# Side-chain replacements in a minibinder for phosphoribosylglycinamide formyltransferase

A phenylalanine on a surface loop, next to a methionine and a lysine, marks this site on bacterial phosphoribosylglycinamide formyltransferase. An 84-residue minibinder meets the site with helices 3 and 4 and its C-terminal tail. All structures and outcomes here are computed predictions, untested by experiment.

Target sequence: MRIAIFASGNGSNFEAIAKAVEEKRLSVQIASVVYDKKDAYVQTRAKKYNIPAYYFNFSTYQSKESYEQAILEQLKRDKVDFIVLAGYMKFIGRVLLQAYPNKILNIHPSLLPQFPGKSGIADAFKAKVSQTGVSVHLVDEGIDTGPILKQMCVSIDKEDTLESLTEKIHRIEHHLYPLVIQEYSEKLFKQLTNKADDNLQ

Starting binder: SELERKFRRLVDLYVEGKITAEEIKEALNFEEKKKFAYFVARAYREARNKMKSPAGKYRFKMLDKLLAYMDQLADEEGLFPNYQ

Folding the sequences together gives this model.
């Protein structure tokens, strides 16, 4: 199975995924990285792993649809089977949702449906709850409301700061995301082989 | 909430052509812009599934443009700092 990883910044989840592939813990091919910030460090990480990285400058497009159509054409050239969002800060629109139905993964730093949105770590910390977590889910019509594939709990200790909680969550993300990508890749491959068998019969 | 009612009103005025995206930007402070971006994204995705009529299709087209504006604004003003 071939994946594209979407990122806007540091790309630490990209690197965890790339390392898992290199160490043969994850049996997908990372066909490309798509990034939307010119100076995003993820491009440097992609180069380290010899993975093509494509910059899409949103300001040069007149609509969300035209922006995503350009991305989609690159994904088709790369024969991408599914999309992995890993710190991608733009909202997914109609073009990508229609081209990859139930084939867009996202990782979110909370026990969804708790603390949705891009401030999930800070919101959990401010709420003074004793635990939060990491959720991997499919992207659907809502924001952080798609089917949950897997979750892991993360404790919030009294001595934690926002920084130390963030570091704990990132460690869990780096562990969890490669595992879920592997499981989803196997599920999708099995569905494709079952469909091919049905067509032969 | 009062903020969600403000956001619904701004979106409706925009779709009706009575206010520009730039005027919406000027009506919102930094934290409100962050929250409005989420609100528009949610409205966009809901509208995508409700395109039964010419009015529904028009609303979706306008929300697509507004979402693109908010994505650009987020880049320009650093509304969502880079993450992992």
């Amino acid at each position: 199975m071939r994946i594209a990883i979407f990122a806007s910044g540091n790309g630490s989840n990209f690197e965890a995924i790339a390392k898992a592939v290199e160490e043969k813990r994850l049996s997908v091919q990372i066909a490309s990285v798509v990034y939307d910030k010119k100076d995003a460090y993820v491009q440097t990480r992609a180069k380290k792993y010899n993975i093509p990285a494509y910059y899409f400058n949103f300001s040069t497009y007149q609509s969300k649809e035209s922006y995503e159509q350009a991305i989609l054409e690159q994904l088709k050239r790369d024969k991408v089977d599914f999309i992995v969002l890993a710190g991608y800060m733009k909202f997914i629109g109609r073009v990508l949702l229609q081209a990859y139905p139930n084939k867009i993964l996202n990782i979110h730093p909370s026990l969804l449906p708790q603390f949705p949105g891009k401030s999930g770590i800070a919101d959990a910390f401010k709420a003074k709850v004793s635990q939060t977590g990491v959720s991997v889910h499919l992207v659907d019509e809502g924001i952080d409301t798609g089917p949950i594939l897997k979750q892991m709990c993360v404790s919030i200790d009294k001595e934690d700061t926002l920084e130390s909680l963030t570091e704990k969550i990132h460690r869990i993300e780096h562990h969890l995301y490669p595992l879920v990508i592997q499981e989803y890749s196997e599920k999708l491959f099995k569905q494709l082989t079952n469909k091919a068998d049905d067509n032969l019969q | 909430s009062e903020l969600e009612r403000k956001f619904r009103r701004l979106v409706d005025l925009y779709v009706e052509g009575k206010i520009t995206a730039e005027e919406i930007k000027e009506a919102l402070n930094f934290e409100e812009k962050k929250k409005f971006a989420y609100f528009v994204a949610r409205a966009y995705r809901e509208a995508r599934n409700k395109m039964k009529s010419p009015a529904g299709k028009y609303r979706f087209k306008m929300l697509d443009k507004l979402l693109a504006y908010m994505d650009q604004l987020a880049d320009e003003e650093g509304l969502f700092p880079n993450y992992q």

## Round 1: Q72L

Binder Gln72, on helix 4, rests against target Phe58 and Ser59. The replacement scores below the start and is dropped. It yields no reliable pose, leaving the cause unclear.

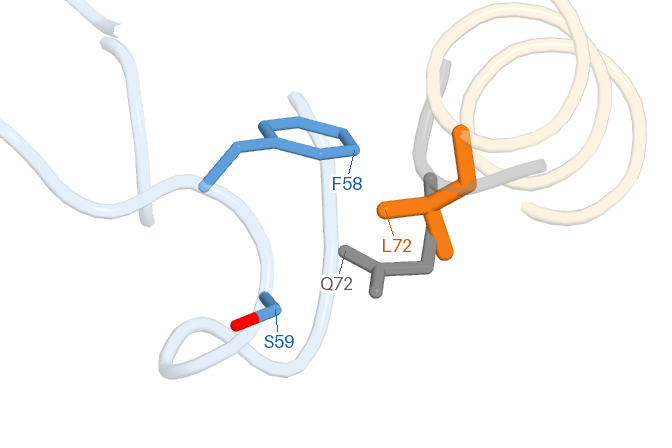
Q72L beside target Phe58 and Ser59, with the old side chain gray, the new one orange and target residues blue. Throughout, dashed lines are the polar contacts of just the one model drawn; a bond that most other predictions lack is treated as absent in the text.

## Round 2: N82D

Binder Asn82, in the tail, has no stable partner. Aspartate scores level with the start, which stays. It reaches target Gly9 and hydrogen-bonds to the Asn10 backbone, but binder Tyr83 leaves target Met89, perhaps cancelling the benefit.

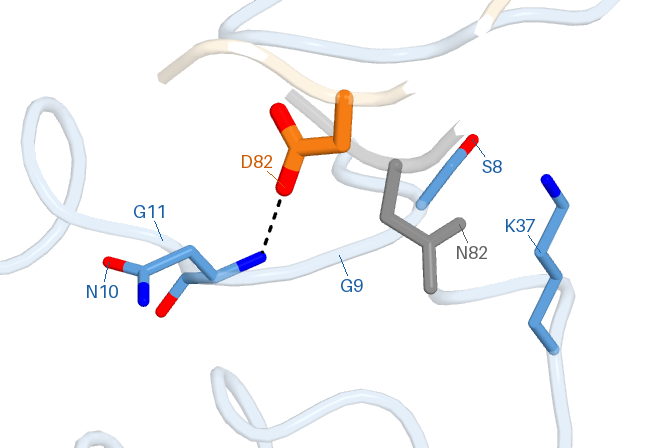
N82D near target Gly9 and Asn10.

## Round 3: R45Y

On helix 3, binder Arg45 hydrogen-bonds to the target backbone at Ile92, Asp140 and Gly142, and lies along Glu141 to Ile143. The variant is predicted to bind far more tightly and is carried forward. Tyrosine keeps the bond to target Ile92 and packs against Leu97, Glu141 and Gly142. A rigid ring probably suits this partly nonpolar patch better than a flexible, charged chain.

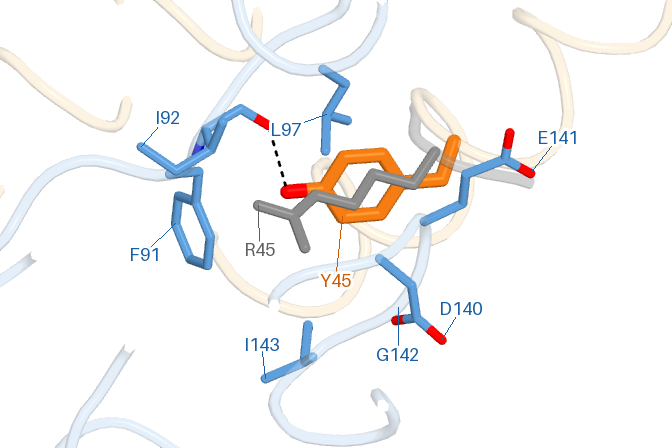
R45Y among target Ile92, Leu97, Glu141 and Gly142.

## Round 4: A41L

Binder Ala41, on helix 3, sits against target Phe91 and Ile143. Leucine scores far below the best design so far and is discarded. It touches the same pair, but binder Asn49, Asn82 and Gln84 lose hydrogen bonds, suggesting that its bulk shifts the binder.

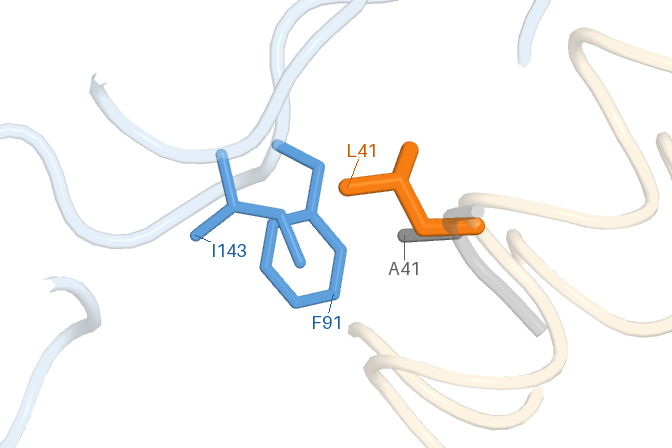
A41L against target Phe91 and Ile143.

## Round 5: F80E

In the tail, binder Phe80 leans on target Lys118. Predicted binding is much weaker with glutamate, so phenylalanine stays. No dependable pose emerges; a nonpolar face may matter more here than a charge opposite the lysine.

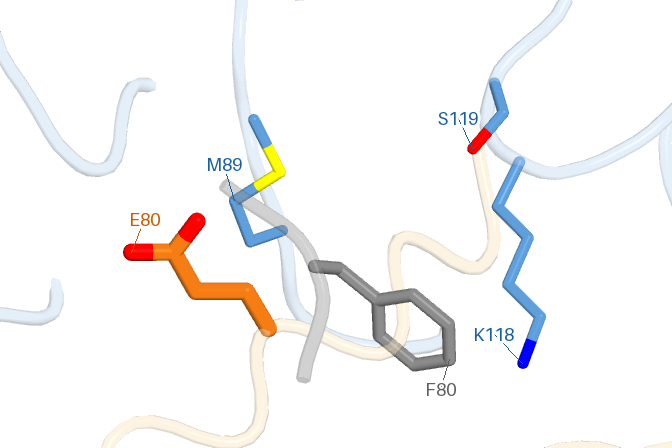
F80E near target Met89 and Lys118.

## Round 6: R42W and N82Y

Binder Arg42, on helix 3, touches target Ile143, while binder Asn82 meets target Met89 and bonds to the Gly87 backbone. The pair scores far below the best design so far and is dropped. The binder's placement becomes uncertain, and neither larger side chain can be blamed individually.

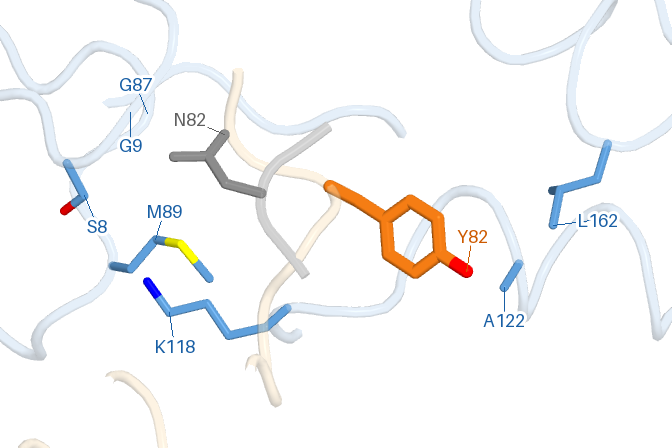
N82Y near target Gly87, Met89 and Lys118.

## Round 7: Y45R and Y83D

Binder Tyr45 contacts target Ile92, Leu97, Glu141 and Gly142; binder Tyr83, in the tail, contacts target Ile121, Thr166 and His170. This variant is predicted to bind far more weakly, and both tyrosines stay. Arginine recovers its backbone bonds, while aspartate only grazes target His170. Round 3 suggests that arginine explains at least part of the loss.

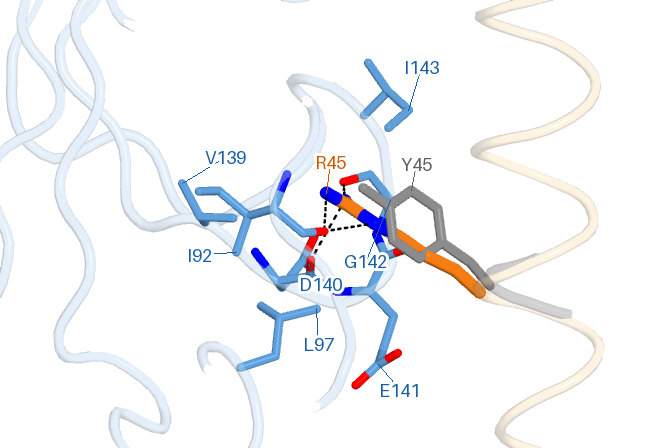
Y45R among target Ile92, Leu97, Asp140 and Gly142.

## Round 8: Q84D

The binder's terminal Gln84 hydrogen-bonds to target Asn10, Asn13, Gly87 and Glu173. Aspartate scores far above the best design so far and is kept. It retains the backbone bond with target Asn10 and bonds to both backbone and side chains of Ser12 and Asn13. These clustered donors at the start of a helix probably favor a negative charge.

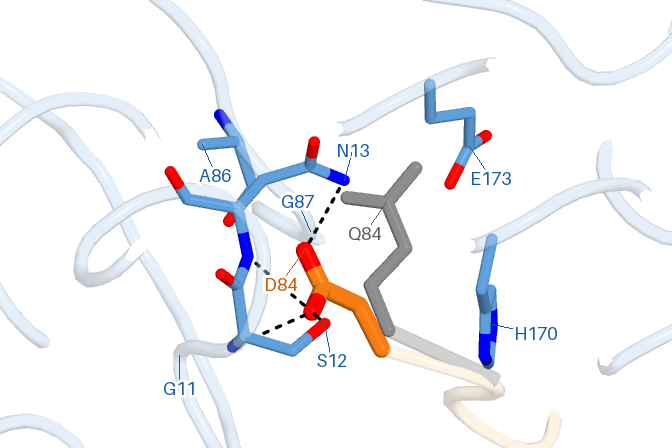
Q84D beside target Ser12, Asn13, Gly87 and Glu173.

## Round 9: R48K and D71G

Binder Arg48, on helix 3, pairs with target Glu141 and lies against Arg94. Binder Asp71, on helix 4, forms a salt bridge with target Lys64, touches Phe58 and Lys90, and bonds to the Phe91 backbone. Far weaker binding is predicted, and neither replacement is kept. The pose is unreliable. Glycine removes the carboxylate and may loosen the helix, though its effect is not isolated.

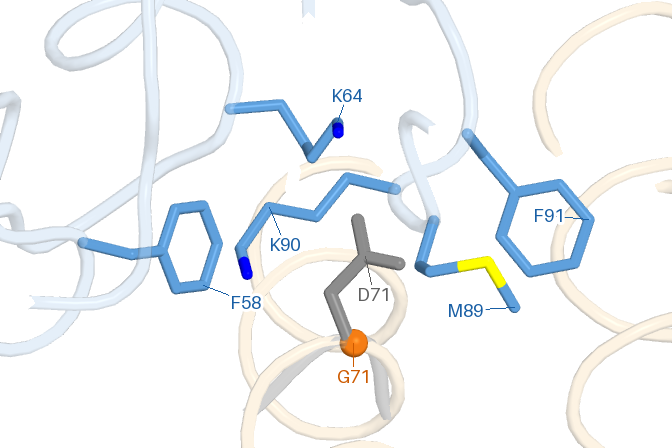
D71G, overlaid on the earlier design's pose, near target Phe58, Lys64, Lys90 and Phe91.

## Round 10: D71E

Binder Asp71 again starts among target Phe58, Lys64, Lys90 and Phe91. Predicted binding hardly changes, so aspartate stays. Glutamate preserves the salt bridge and backbone bond and adds packing against target Phe91; either acid apparently fits.

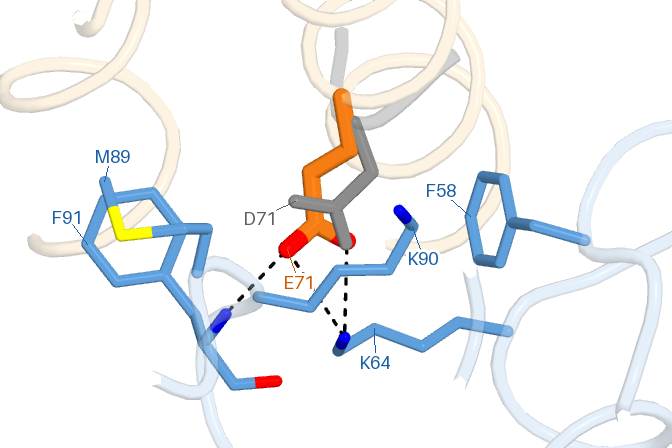
D71E among target Phe58, Lys64, Lys90 and Phe91.

## Round 11: L67F and F80H

Binder Leu67, on helix 4, nestles against target Lys64 and Phe91, and binder Phe80 against target Lys118. Together the replacements score far below the best design so far and are discarded. With no trustworthy pose, crowding at binder position 67 and poorer packing at 80 both remain possible.

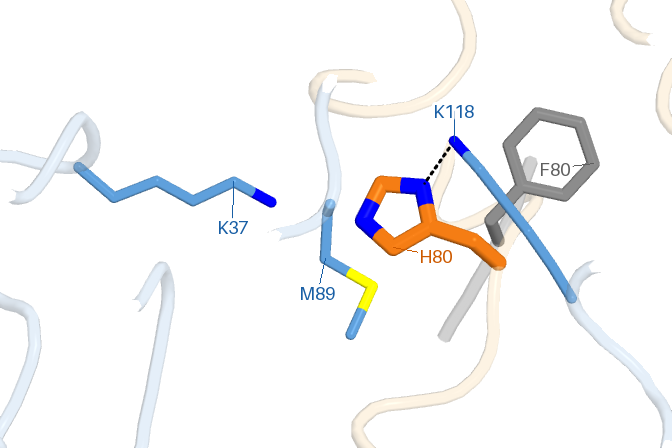
F80H near target Lys37, Met89 and Lys118.

## Round 12: N49R

Binder Asn49, on helix 3, only brushes target Glu141. Arginine scores about the same and is not adopted. It forms a salt bridge and a backbone hydrogen bond with that glutamate, perhaps offset by the cost of ordering a long side chain.

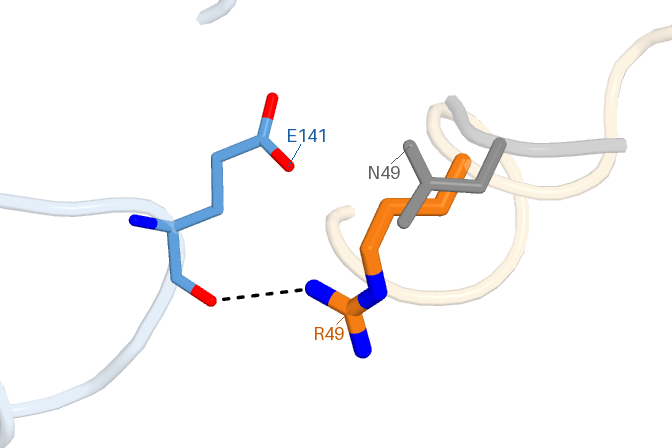
N49R beside target Glu141.

## Round 13: F60L

On helix 4, binder Phe60 lies against target Arg94. With leucine the design is predicted to bind much more weakly, so the ring stays. Leucine scarcely reaches the arginine, which likely prefers a broad aromatic surface.

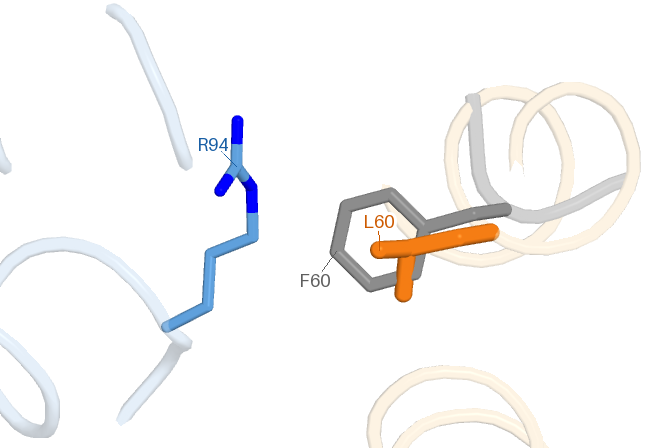
F60L beside target Arg94.

## Round 14: Y45A

Binder Tyr45 bonds to the backbone of target Ile92 and covers Leu97, Glu141 and Gly142. Alanine scores far below it and is dropped. Of those partners only Glu141 remains, and its salt bridge with binder Arg48 disappears. A methyl group seems too small for this patch.

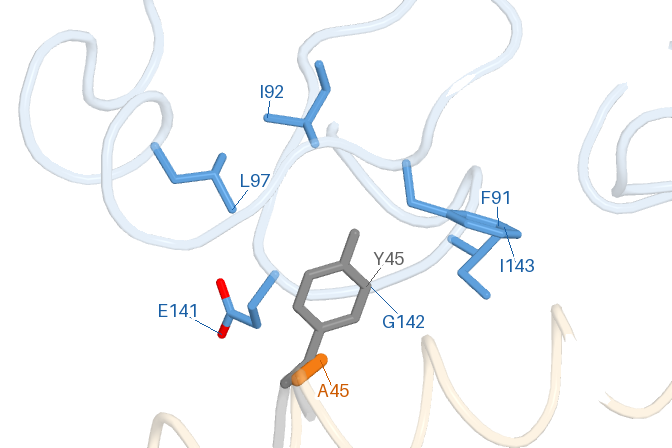
Y45A among target Ile92, Leu97, Glu141 and Gly142.

## Round 15: R48S and D71E

Binder Arg48 pairs with target Glu141 but sits close to the positive Arg94; binder Asp71 bridges to target Lys64 beside Phe58, Lys90 and Phe91. The combination is predicted to bind more tightly, and both replacements are carried forward. Serine hydrogen-bonds to target Arg94, while glutamate keeps the salt bridge. Since D71E alone is neutral in round 10, relief of charge repulsion by serine is the likelier cause, possibly with help from glutamate.

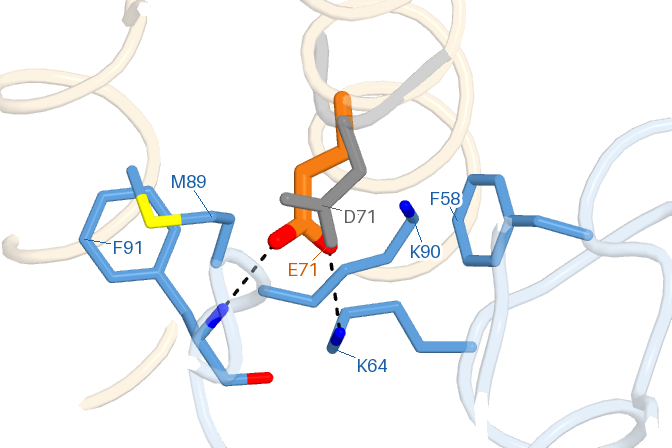
D71E beside target Phe58, Lys64, Lys90 and Phe91.

## Round 16: K65R

Binder Lys65, on helix 4, skims target Gln62 and Ser63. The replacement scores on a par with the best design so far and is left out. Arginine makes equally faint contact, which probably explains the tie.

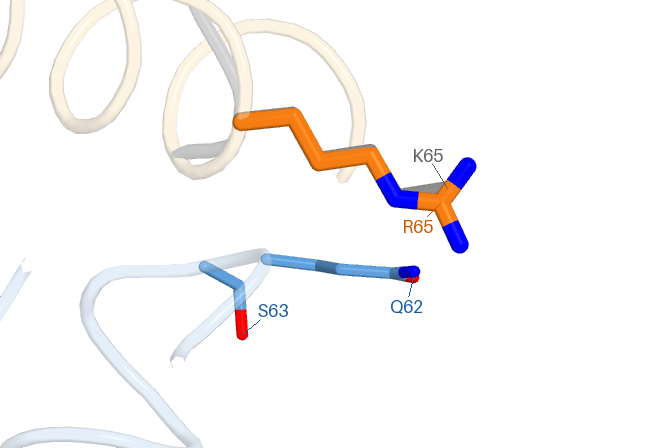
K65R near target Gln62 and Ser63.

## Round 17: P81A

Binder Pro81, in the tail, has only glancing contact with target Met89. Predicted binding is essentially unchanged, and proline stays. Alanine just grazes target Met89 and Lys118, suggesting a peripheral position.

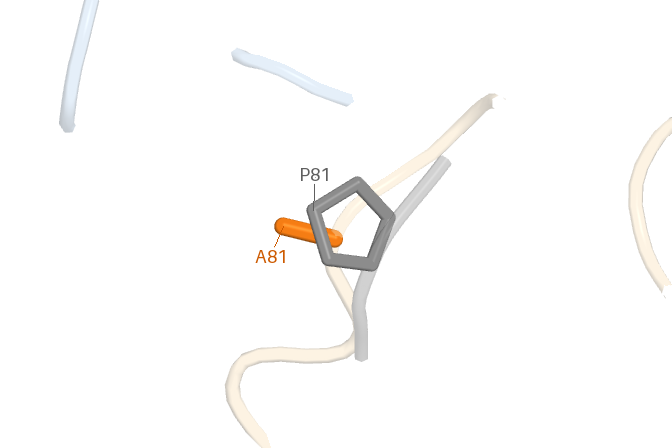
P81A, with no target residue close enough to draw.

## Round 18: D75L and D84N

Binder Asp75, on helix 4, forms salt bridges with target Lys37 and Lys90, near the like-charged Asp36. Binder Asp84 bonds to target Asn10, Ser12 and Asn13. The variant scores below the best design so far and is not kept. Leucine trades the salt bridges for packing against target Asp36 and Met89. Asparagine loses the backbone bonds to target Asn10, Ser12 and Asn13 while gaining bonds to Gly87 and His170. Either lost charge could be responsible.

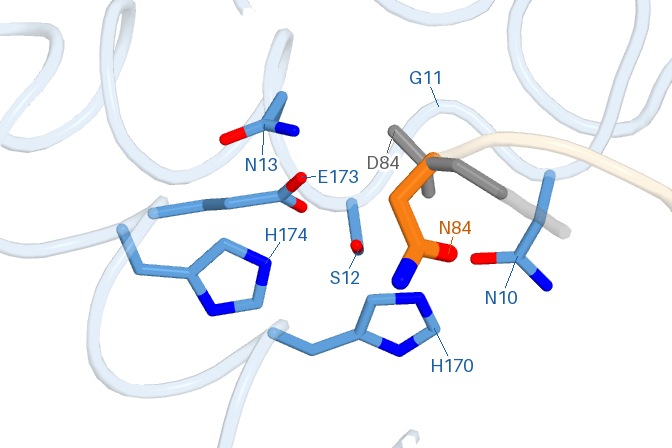
D84N among target Asn10, Ser12, Asn13 and His170.

## The overall best design

The design from round 15 carries R45Y, R48S, D71E and Q84D. It is predicted to bind far more tightly than the start, with a confidently modelled interface.

Final binder: SELERKFRRLVDLYVEGKITAEEIKEALNFEEKKKFAYFVARAYYEASNKMKSPAGKYRFKMLDKLLAYMEQLADEEGLFPNYD

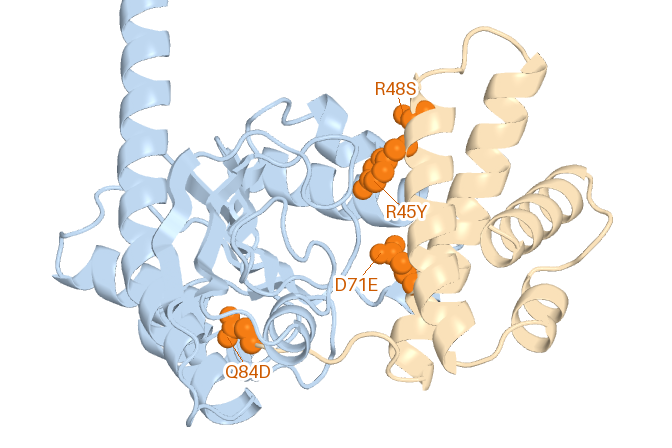
The final complex, with the target pale blue, the binder pale orange and side chains that differ from the start as orange spheres.

## What this target wants

On the binder's helix 3, the predictions favor tyrosine at 45, combining ring packing with a bond to the backbone of target Ile92, and a small residue at 41, facing target Phe91. Beside target Arg94, they favor an aromatic ring at binder position 60 and, with less certainty, a small neutral hydrogen-bonding residue at 48.

Acids suit the polar patches. Binder Asp84 fits target Ser12 and Asn13, and either acid at binder position 71 pairs with target Lys64. Binder Phe80 supplies packing against target Lys118. Binder Leu67, Asp75 and Tyr83 also look worth preserving, though each is changed only in a pair.

The predictions disfavor bulk at binder position 41, arginine or alanine at 45, leucine at 60 or 72, and glutamate at 80. The single replacements at 49, 65, 81 and 82 make little predicted difference, even when they add a salt bridge or hydrogen bond.